# Mutating a minibinder against ribonuclease VapC

Target, ribonuclease VapC: MTRYLLDSSALWRIMRDGSLAGAWREVAADGDIRSCYPQRAEFLTSARNLDQYEQFRVLFEEIYEDVAIPKSASHWIGRVQLRAAEKGAHRALSAVDLQICATAAHHGLVVLHDDADFVTVEGLAGELRQRNVRQGPL

Starting binder: RRPGMTLREYLYEKYRAEGLSEEDIYPIVKEIHSRRIDELLDKAFSNGPDDVDGAYEAWLARRR

Co-folded model of the target and the binder:
Amino acid sequence: MTRYLLDSSALWRIMRDGSLAGAWREVAADGDIRSCYPQRAEFLTSARNLDQYEQFRVLFEEIYEDVAIPKSASHWIGRVQLRAAEKGAHRALSAVDLQICATAAHHGLVVLHDDADFVTVEGLAGELRQRNVRQGPL
Amino acid sequence: RRPGMTLREYLYEKYRAEGLSEEDIYPIVKEIHSRRIDELLDKAFSNGPDDVDGAYEAWLARRR
């Protein structure tokens, strides 16, 4: 059974594309799409007003179960950033992206995204699994 | 329901307490949860045709 860790780029795609919302509905209904706090905080800062903020917050609370950032995330991120820096690619990898990746790798989750930066991280850290939301569930 | 408990967790606890087997709970919870997902996604569009697009654009701008 494949479980996913949500990146904001995938959620924006799902919210803007009803066919993808449909394609991922059963995976979400089984509780197999999880979220972590850095991603949720990033997403919520985009809410345009209090009503939208609460709509987004309820969505996360009810659908995308929390996954804890591991204590080991700093070591994992440091290794990946160094590898990226050796190739001149470290500036493209945001702190939130790296926290999502470290969390997914630790918990054996697949990063669910619509952002090529996660393909880049997979190339730097082979234990990372990633899935573009547009390709549908595994 | 308890703070921090997902809807899925709550529904499983409820039906276990009612004596249903895991086999019987699964399709009930999946149906309820699926309807809730659709409802929540529909609410994200309820404030006008461009409301989600505006939030998306704000998110994109901060990434740059």
């Amino acid at each position: 059974m494949t479980r996913y860790l949500l990146d904001s780029s995938a959620l924006w795609r799902i919210m803007r594309d009803g066919s993808l919302a449909g394609a991922w509905r059963e995976v979400a209904a089984d509780g197999d799409i999880r979220s972590c706090y850095p991603q949720r905080a990033e997403f919520l800062t985009s809410a345009r007003n209090l009503d939208q903020y609460e709509q987004f917050r309820v969505l996360f609370e009810e659908i995308y179960e929390d996954v804890a950032i591991p204590k080991s995330a700093s070591h994992w991120i440091g290794r990946v950033q160094l590898r990226a820096a050796e190739k001149g690619a470290h500036r493209a990898l945001s702190a939130v992206d790296l926290q999502i990746c470290a969390t997914a790798a630790h918990h054996g989750l697949v990063v669910l995204h619509d952002d090529a930066d996660f393909v880049t991280v997979e190339g730097l850290a082979g234990e990372l699994r990633q899935r573009n939301v547009r390709q549908g569930p595994l | 329901r308890r703070p921090g408990m997902t809807l899925r967790e709550y529904l499983y606890e409820k039906y276990r307490a009612e004596g249903l087997s895991e086999e019987d709970i699964y399709p009930i919870v999946k149906e309820i949860h699926s309807r809730r997902i659709d409802e929540l996604l529909d609410k994200a569009f309820s404030n006008g045709p461009d409301d989600v697009d505006g939030a998306y654009e704000a998110w994109l701008a901060r990434r740059r």

All structures and binding effects here are computed, not measured.

## Round 1: Y26->E and D38->Y

Q: How does the starting binder respond to Y26->E and D38->Y, both in helix 2?

A: Predicted binding is weaker, so the start remains the running best. Y26 hydrogen-bonds to target D30, whereas E26 confronts it with a like charge. Y38 still lies against target R25 but cannot form the aspartate's salt bridge. Either change could be responsible, and a new hydrogen bond from binder S34 to R25 apparently fails to compensate.

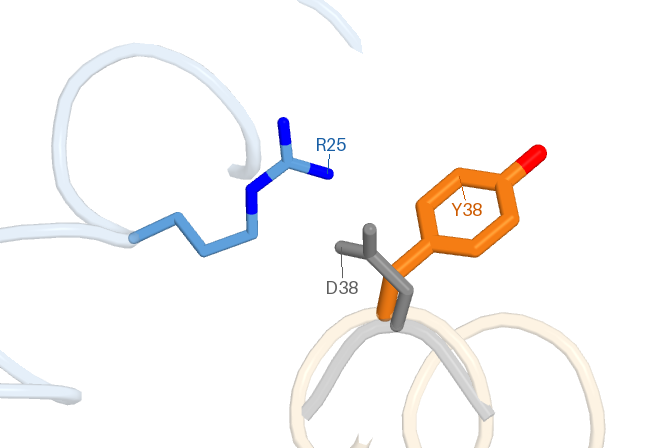
D38->Y beside target R25, with the old side chain gray, the new one orange and the target blue. These views use one predicted model apiece and draw its polar contacts as dashes; only those that persist from model to model count as bonds in the text.

## Round 2: R62->S

Q: What does R62->S do in helix 3?

A: Predicted affinity is about the same, and R62 stays. The arginine hydrogen-bonds to target T45, S46 and the E42 backbone, while serine makes no lasting contact. The contacts do not explain why this loss is tolerated.

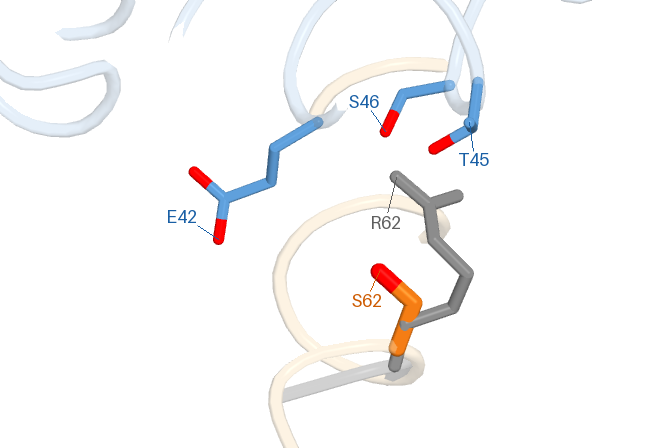
R62->S with target E42, T45 and S46.

## Round 3: L40->H

Q: L40->H puts a polar ring in helix 2. What follows?

A: The mutation is predicted to boost binding and joins the running best. Like leucine, histidine touches target L59 and I63, but it also reaches V58 and hydrogen-bonds to E62. It plausibly suits a hydrophobic patch with an acidic rim. Elsewhere, binder R1 gains a salt bridge to target E61, while binder D38 and L41 lose some packing.

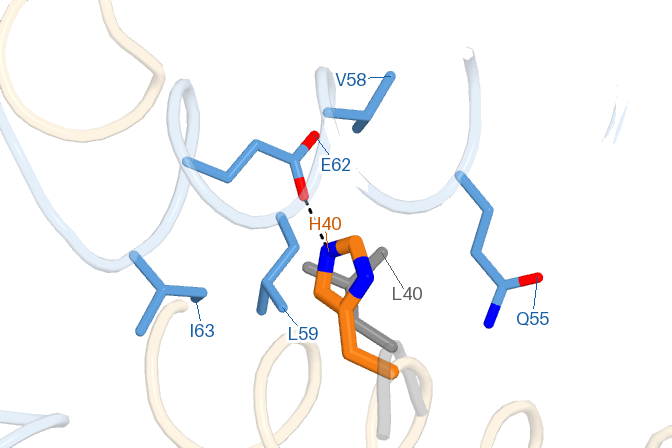
L40->H among target Q55, V58, L59, E62 and I63.

## Round 4: K30->T and A55->G

Q: What happens with K30->T in helix 2 and A55->G in helix 3?

A: The pair is predicted to destabilize the complex and is dropped. Threonine forfeits the lysine's salt bridges to target E26 and D30. Glycine removes a methyl group nestled against target W12, R48 and F56, and may loosen the helix. Binder H40 also loses its hydrogen bond. The two mutations' effects cannot be separated.

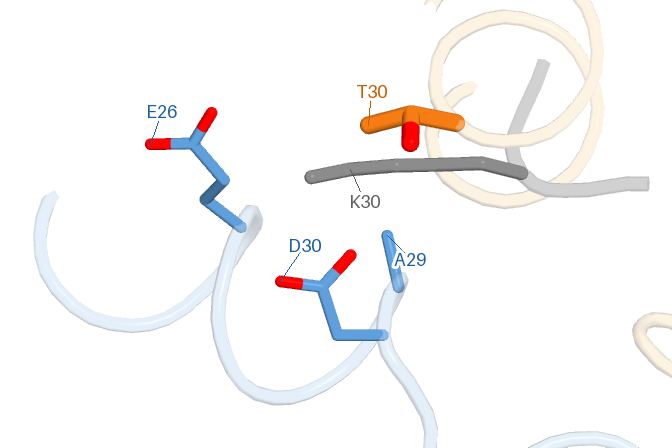
K30->T with target E26, A29 and D30.

## Round 5: D51->E

Q: Does lengthening an acidic loop residue with D51->E matter?

A: Predicted binding is essentially unchanged, so the running best keeps D51. Hydrogen bonds to target Q52 give way to one with target N49, perhaps an even trade.

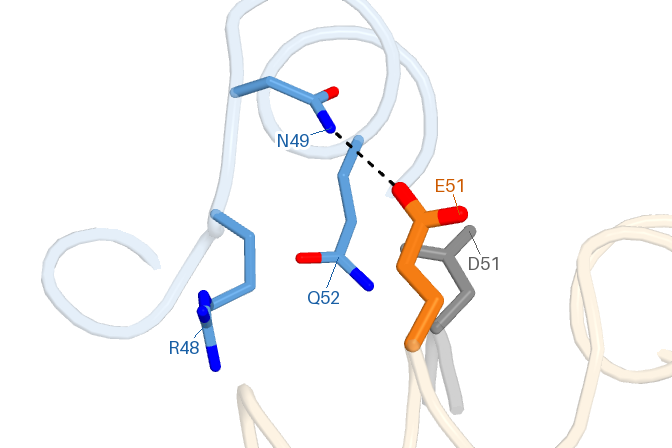
D51->E near target R48, N49 and Q52.

## Round 6: H40->W

Q: How does a larger ring fare in helix 2, with H40->W?

A: Predicted affinity is lower, and H40 is retained. Tryptophan rests against target M15, F56 and L59 and bonds to the Q55 backbone, but gives up the hydrogen bond to E62. Binder R1 loses its salt bridge too. A compact ring able to engage E62 seems the better fit.

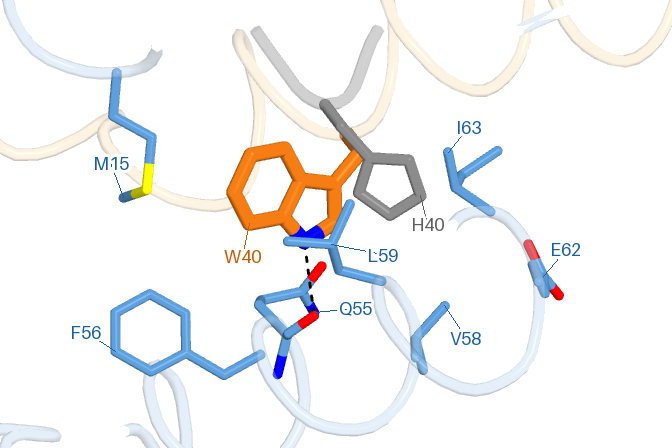
H40->W amid target M15, Q55, F56, L59 and E62.

## Round 7: L7->R

Q: What is the effect of L7->R in helix 1?

A: The calculation disfavors it, so L7 stays. Both side chains lie against target E62, yet arginine forms no salt bridge there. Meanwhile, binder H40 loses its packing with target V58 and L59, suggesting that the longer residue disturbs its surroundings. Opposite charges do not necessarily pair just because they are close.

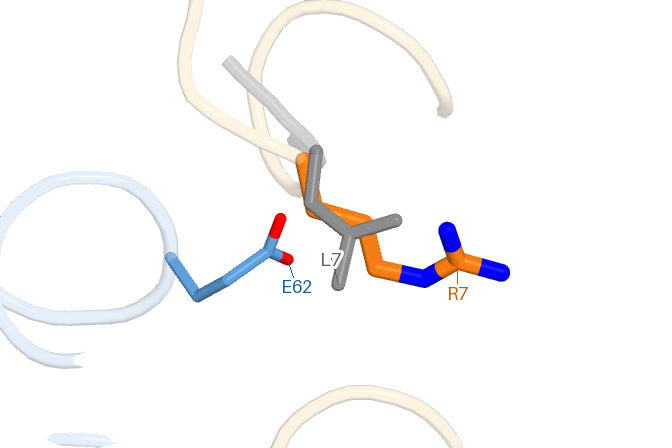
L7->R beside target E62.

## Round 8: S34->T and D51->V

Q: What comes of combining S34->T in helix 2 with D51->V in the loop?

A: Predicted affinity holds roughly level, and neither is kept. Threonine, like serine, only grazes target R25 and A29. Valine loses the aspartate's hydrogen bonds to target Q52, which suggests they are dispensable, unless the mutations offset each other.

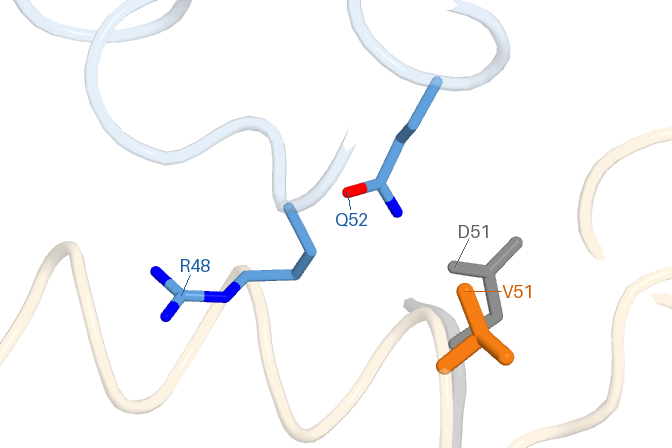
D51->V with target R48 and Q52.

## Round 9: Y26->V

Q: Y26->V removes an aromatic ring from helix 2. With what result?

A: Predicted binding is much the same, and Y26 remains. Valine loses the hydrogen bond to target D30 and finds no stable replacement. That bond looks optional, so the decline in round 1 more likely reflects the added negative charge, the mutation at position 38, or both.

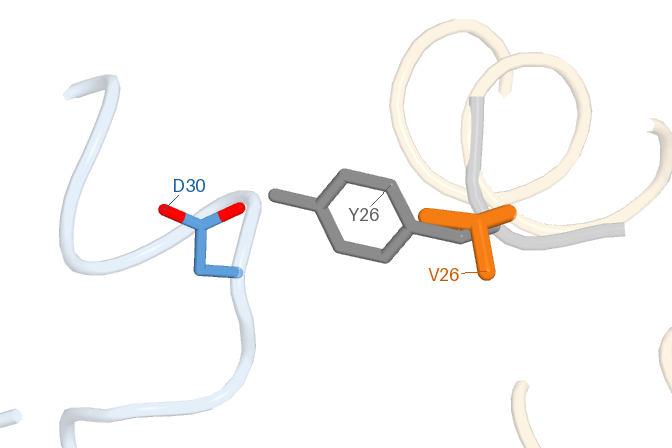
Y26->V near target D30.

## Round 10: R8->Y

Q: How does R8->Y in helix 1 affect the complex?

A: Predicted binding is far weaker, and the mutation is discarded. Arginine donates a hydrogen bond to the backbone of target A29, while tyrosine merely leans on D30. Losing that bond and a positive charge near an acidic surface probably contributes, though the contacts do not fully explain so large a drop.

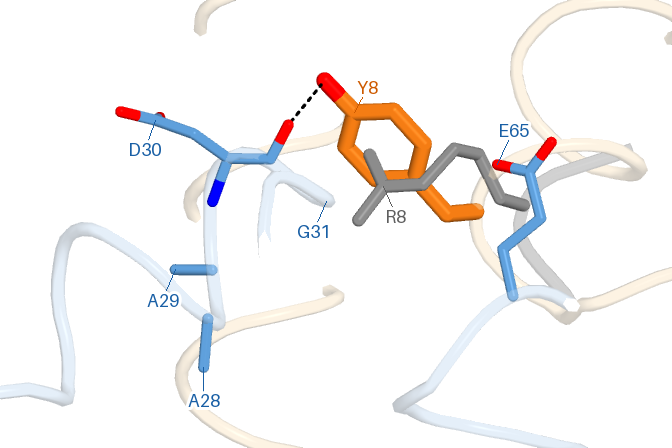
R8->Y with target A28, A29, D30, G31 and E65.

## Round 11: V52->A

Q: What does trimming a helix 3 side chain with V52->A do?

A: It is predicted to diminish binding, so V52 stays. Valine packs against target M15, whereas alanine only brushes W12 and Q52. Binder A55 also loses its packing with target R48. Alanine is probably too small to fill this hydrophobic site.

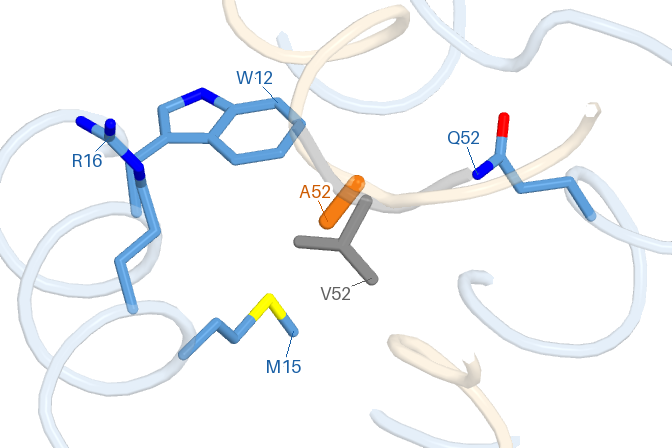
V52->A among target W12, M15, R16 and Q52.

## Round 12: R8->H

Q: How does R8->H in helix 1 compare with the running best?

A: Predicted affinity is lower, though the drop is smaller than with tyrosine, and R8 is retained. Histidine likewise settles against target D30 without bonding to the A29 backbone. Both results suggest that this position depends on arginine's reach and charge.

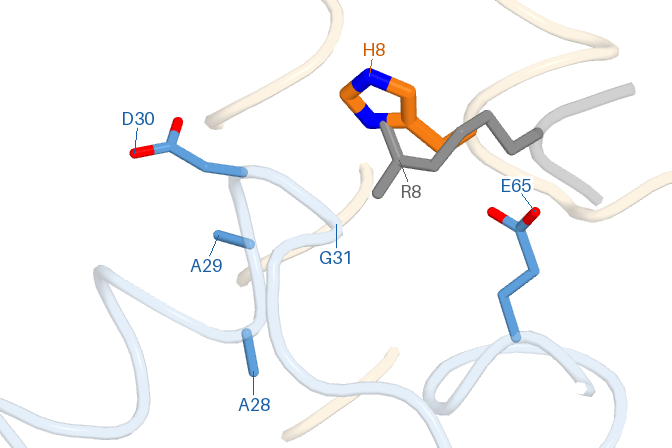
R8->H with target A28, A29, D30, G31 and E65.

## Round 13: R36->K and F45->R

Q: What happens when helix 2 receives R36->K and F45->R?

A: Together they are predicted to stabilize the complex, and both enter the running best. K36 preserves the salt bridge to target E62 and adds packing against it. F45 covers target M15 through G18, while R45 packs only against M15. Elsewhere, binder L41 gains contact with target I14 and M15, and binder V52 with target F56. The helices may seat more closely, but neither mutation can be credited alone.

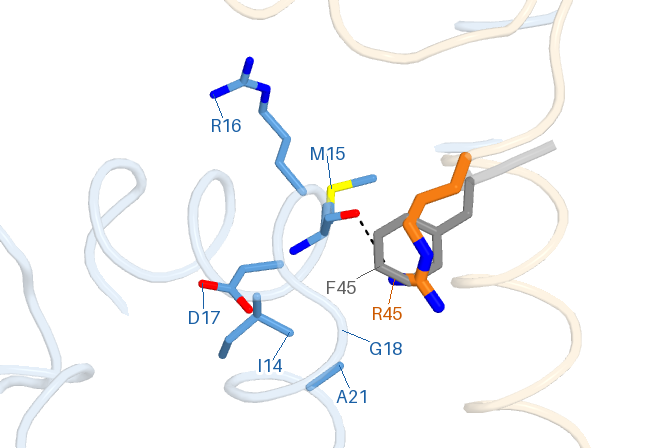
F45->R near target I14, M15, R16, D17, G18 and A21.

## Round 14: S34->K

Q: S34->K adds a positive charge to helix 2. How does it fare?

A: Predicted binding is stronger, and K34 is carried forward. Serine scarcely reaches the target, but lysine extends along target R25 and forms a salt bridge with E26. These gains appear to outweigh the nearby like charge of R25 and some contacts lost by binder R8, H40 and V52.

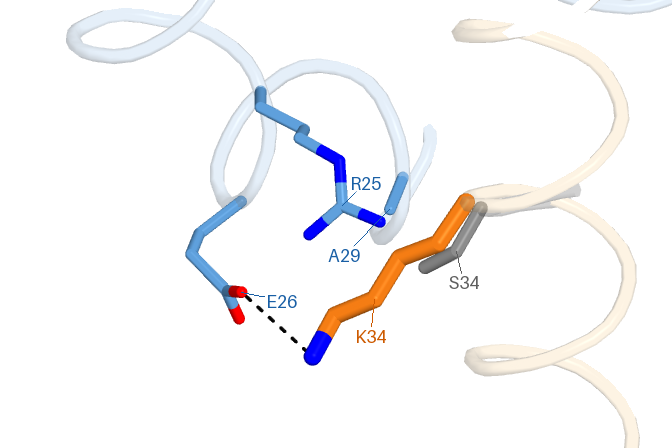
S34->K with target R25, E26 and A29.

## Round 15: D51->G

Q: What follows when D51->G removes a loop side chain?

A: Predicted affinity is higher, making this the running best. The backbone hydrogen bond to target Q52 persists, so the contacts offer no explanation. Since the glutamate and valine variants make little difference, glycine's backbone freedom is a likelier cause than removal of the charge.

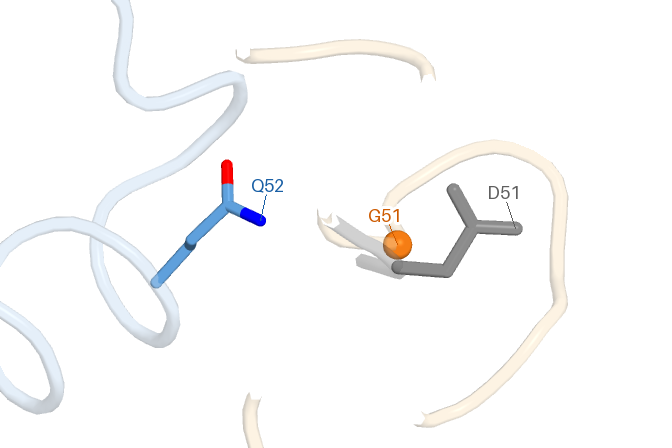
D51->G beside target Q52.

## Round 16: T6->K and V52->Y

Q: What is the result of T6->K, in the loop before helix 1, with V52->Y in helix 3?

A: The pair is disfavored by the calculation and is not kept. Lysine loses the threonine's packing against target E65, and binder R8 loses its salt bridge to that residue. Tyrosine keeps contact with target W12 and M15, adds Q52 and F56, and hydrogen-bonds to Q55, but binder R45 loses its bond to the M15 backbone. Either mutation may be responsible, and extra local contacts evidently guarantee no overall gain.

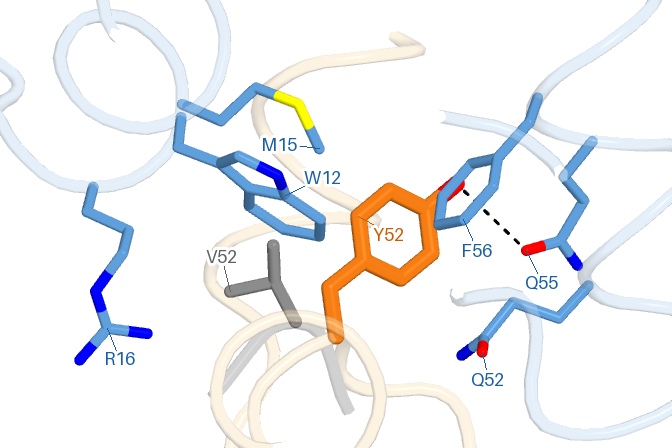
V52->Y among target W12, M15, R16, Q52, Q55 and F56.

## What the predictions favor

The best design overall, from round 15: RRPGMTLREYLYEKYRAEGLSEEDIYPIVKEIHKRKIDEHLDKARSNGPDGVDGAYEAWLARRR

It carries L40->H, R36->K, F45->R, S34->K and D51->G, and its predicted binding is far stronger than the start's.

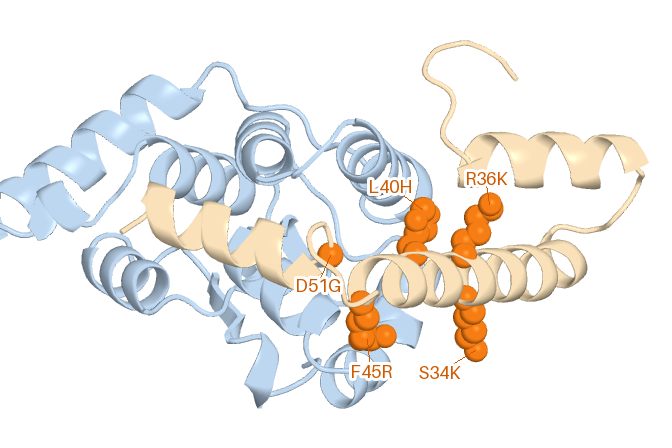
The final complex, with the target pale blue, the binder pale orange and side chains that differ from the start as orange spheres.

The predictions favor long, positive side chains facing the target's acidic E26, D30, E62 and E65. Binder R8 and K34 have direct support, while K30 and K36 are supported only by paired mutations. At binder position 40, histidine is preferred, combining hydrophobic packing with a hydrogen bond to target E62.

Around target W12 and M15, the modelled interface is largely hydrophobic, carried by binder L41, V52, A55, Y56 and W59. Of these, only V52 is tested alone, and it outperforms alanine. Glycine is favored in the loop at 51, and binder D38 and D53 pair with target R25 and R16. Binder positions 26 and 62 tolerate smaller residues.

The calculations argue against tyrosine or histidine at binder position 8, arginine at 7, tryptophan at 40 and alanine at 52. Less certainly, they also discourage placing an acidic side chain beside target D30.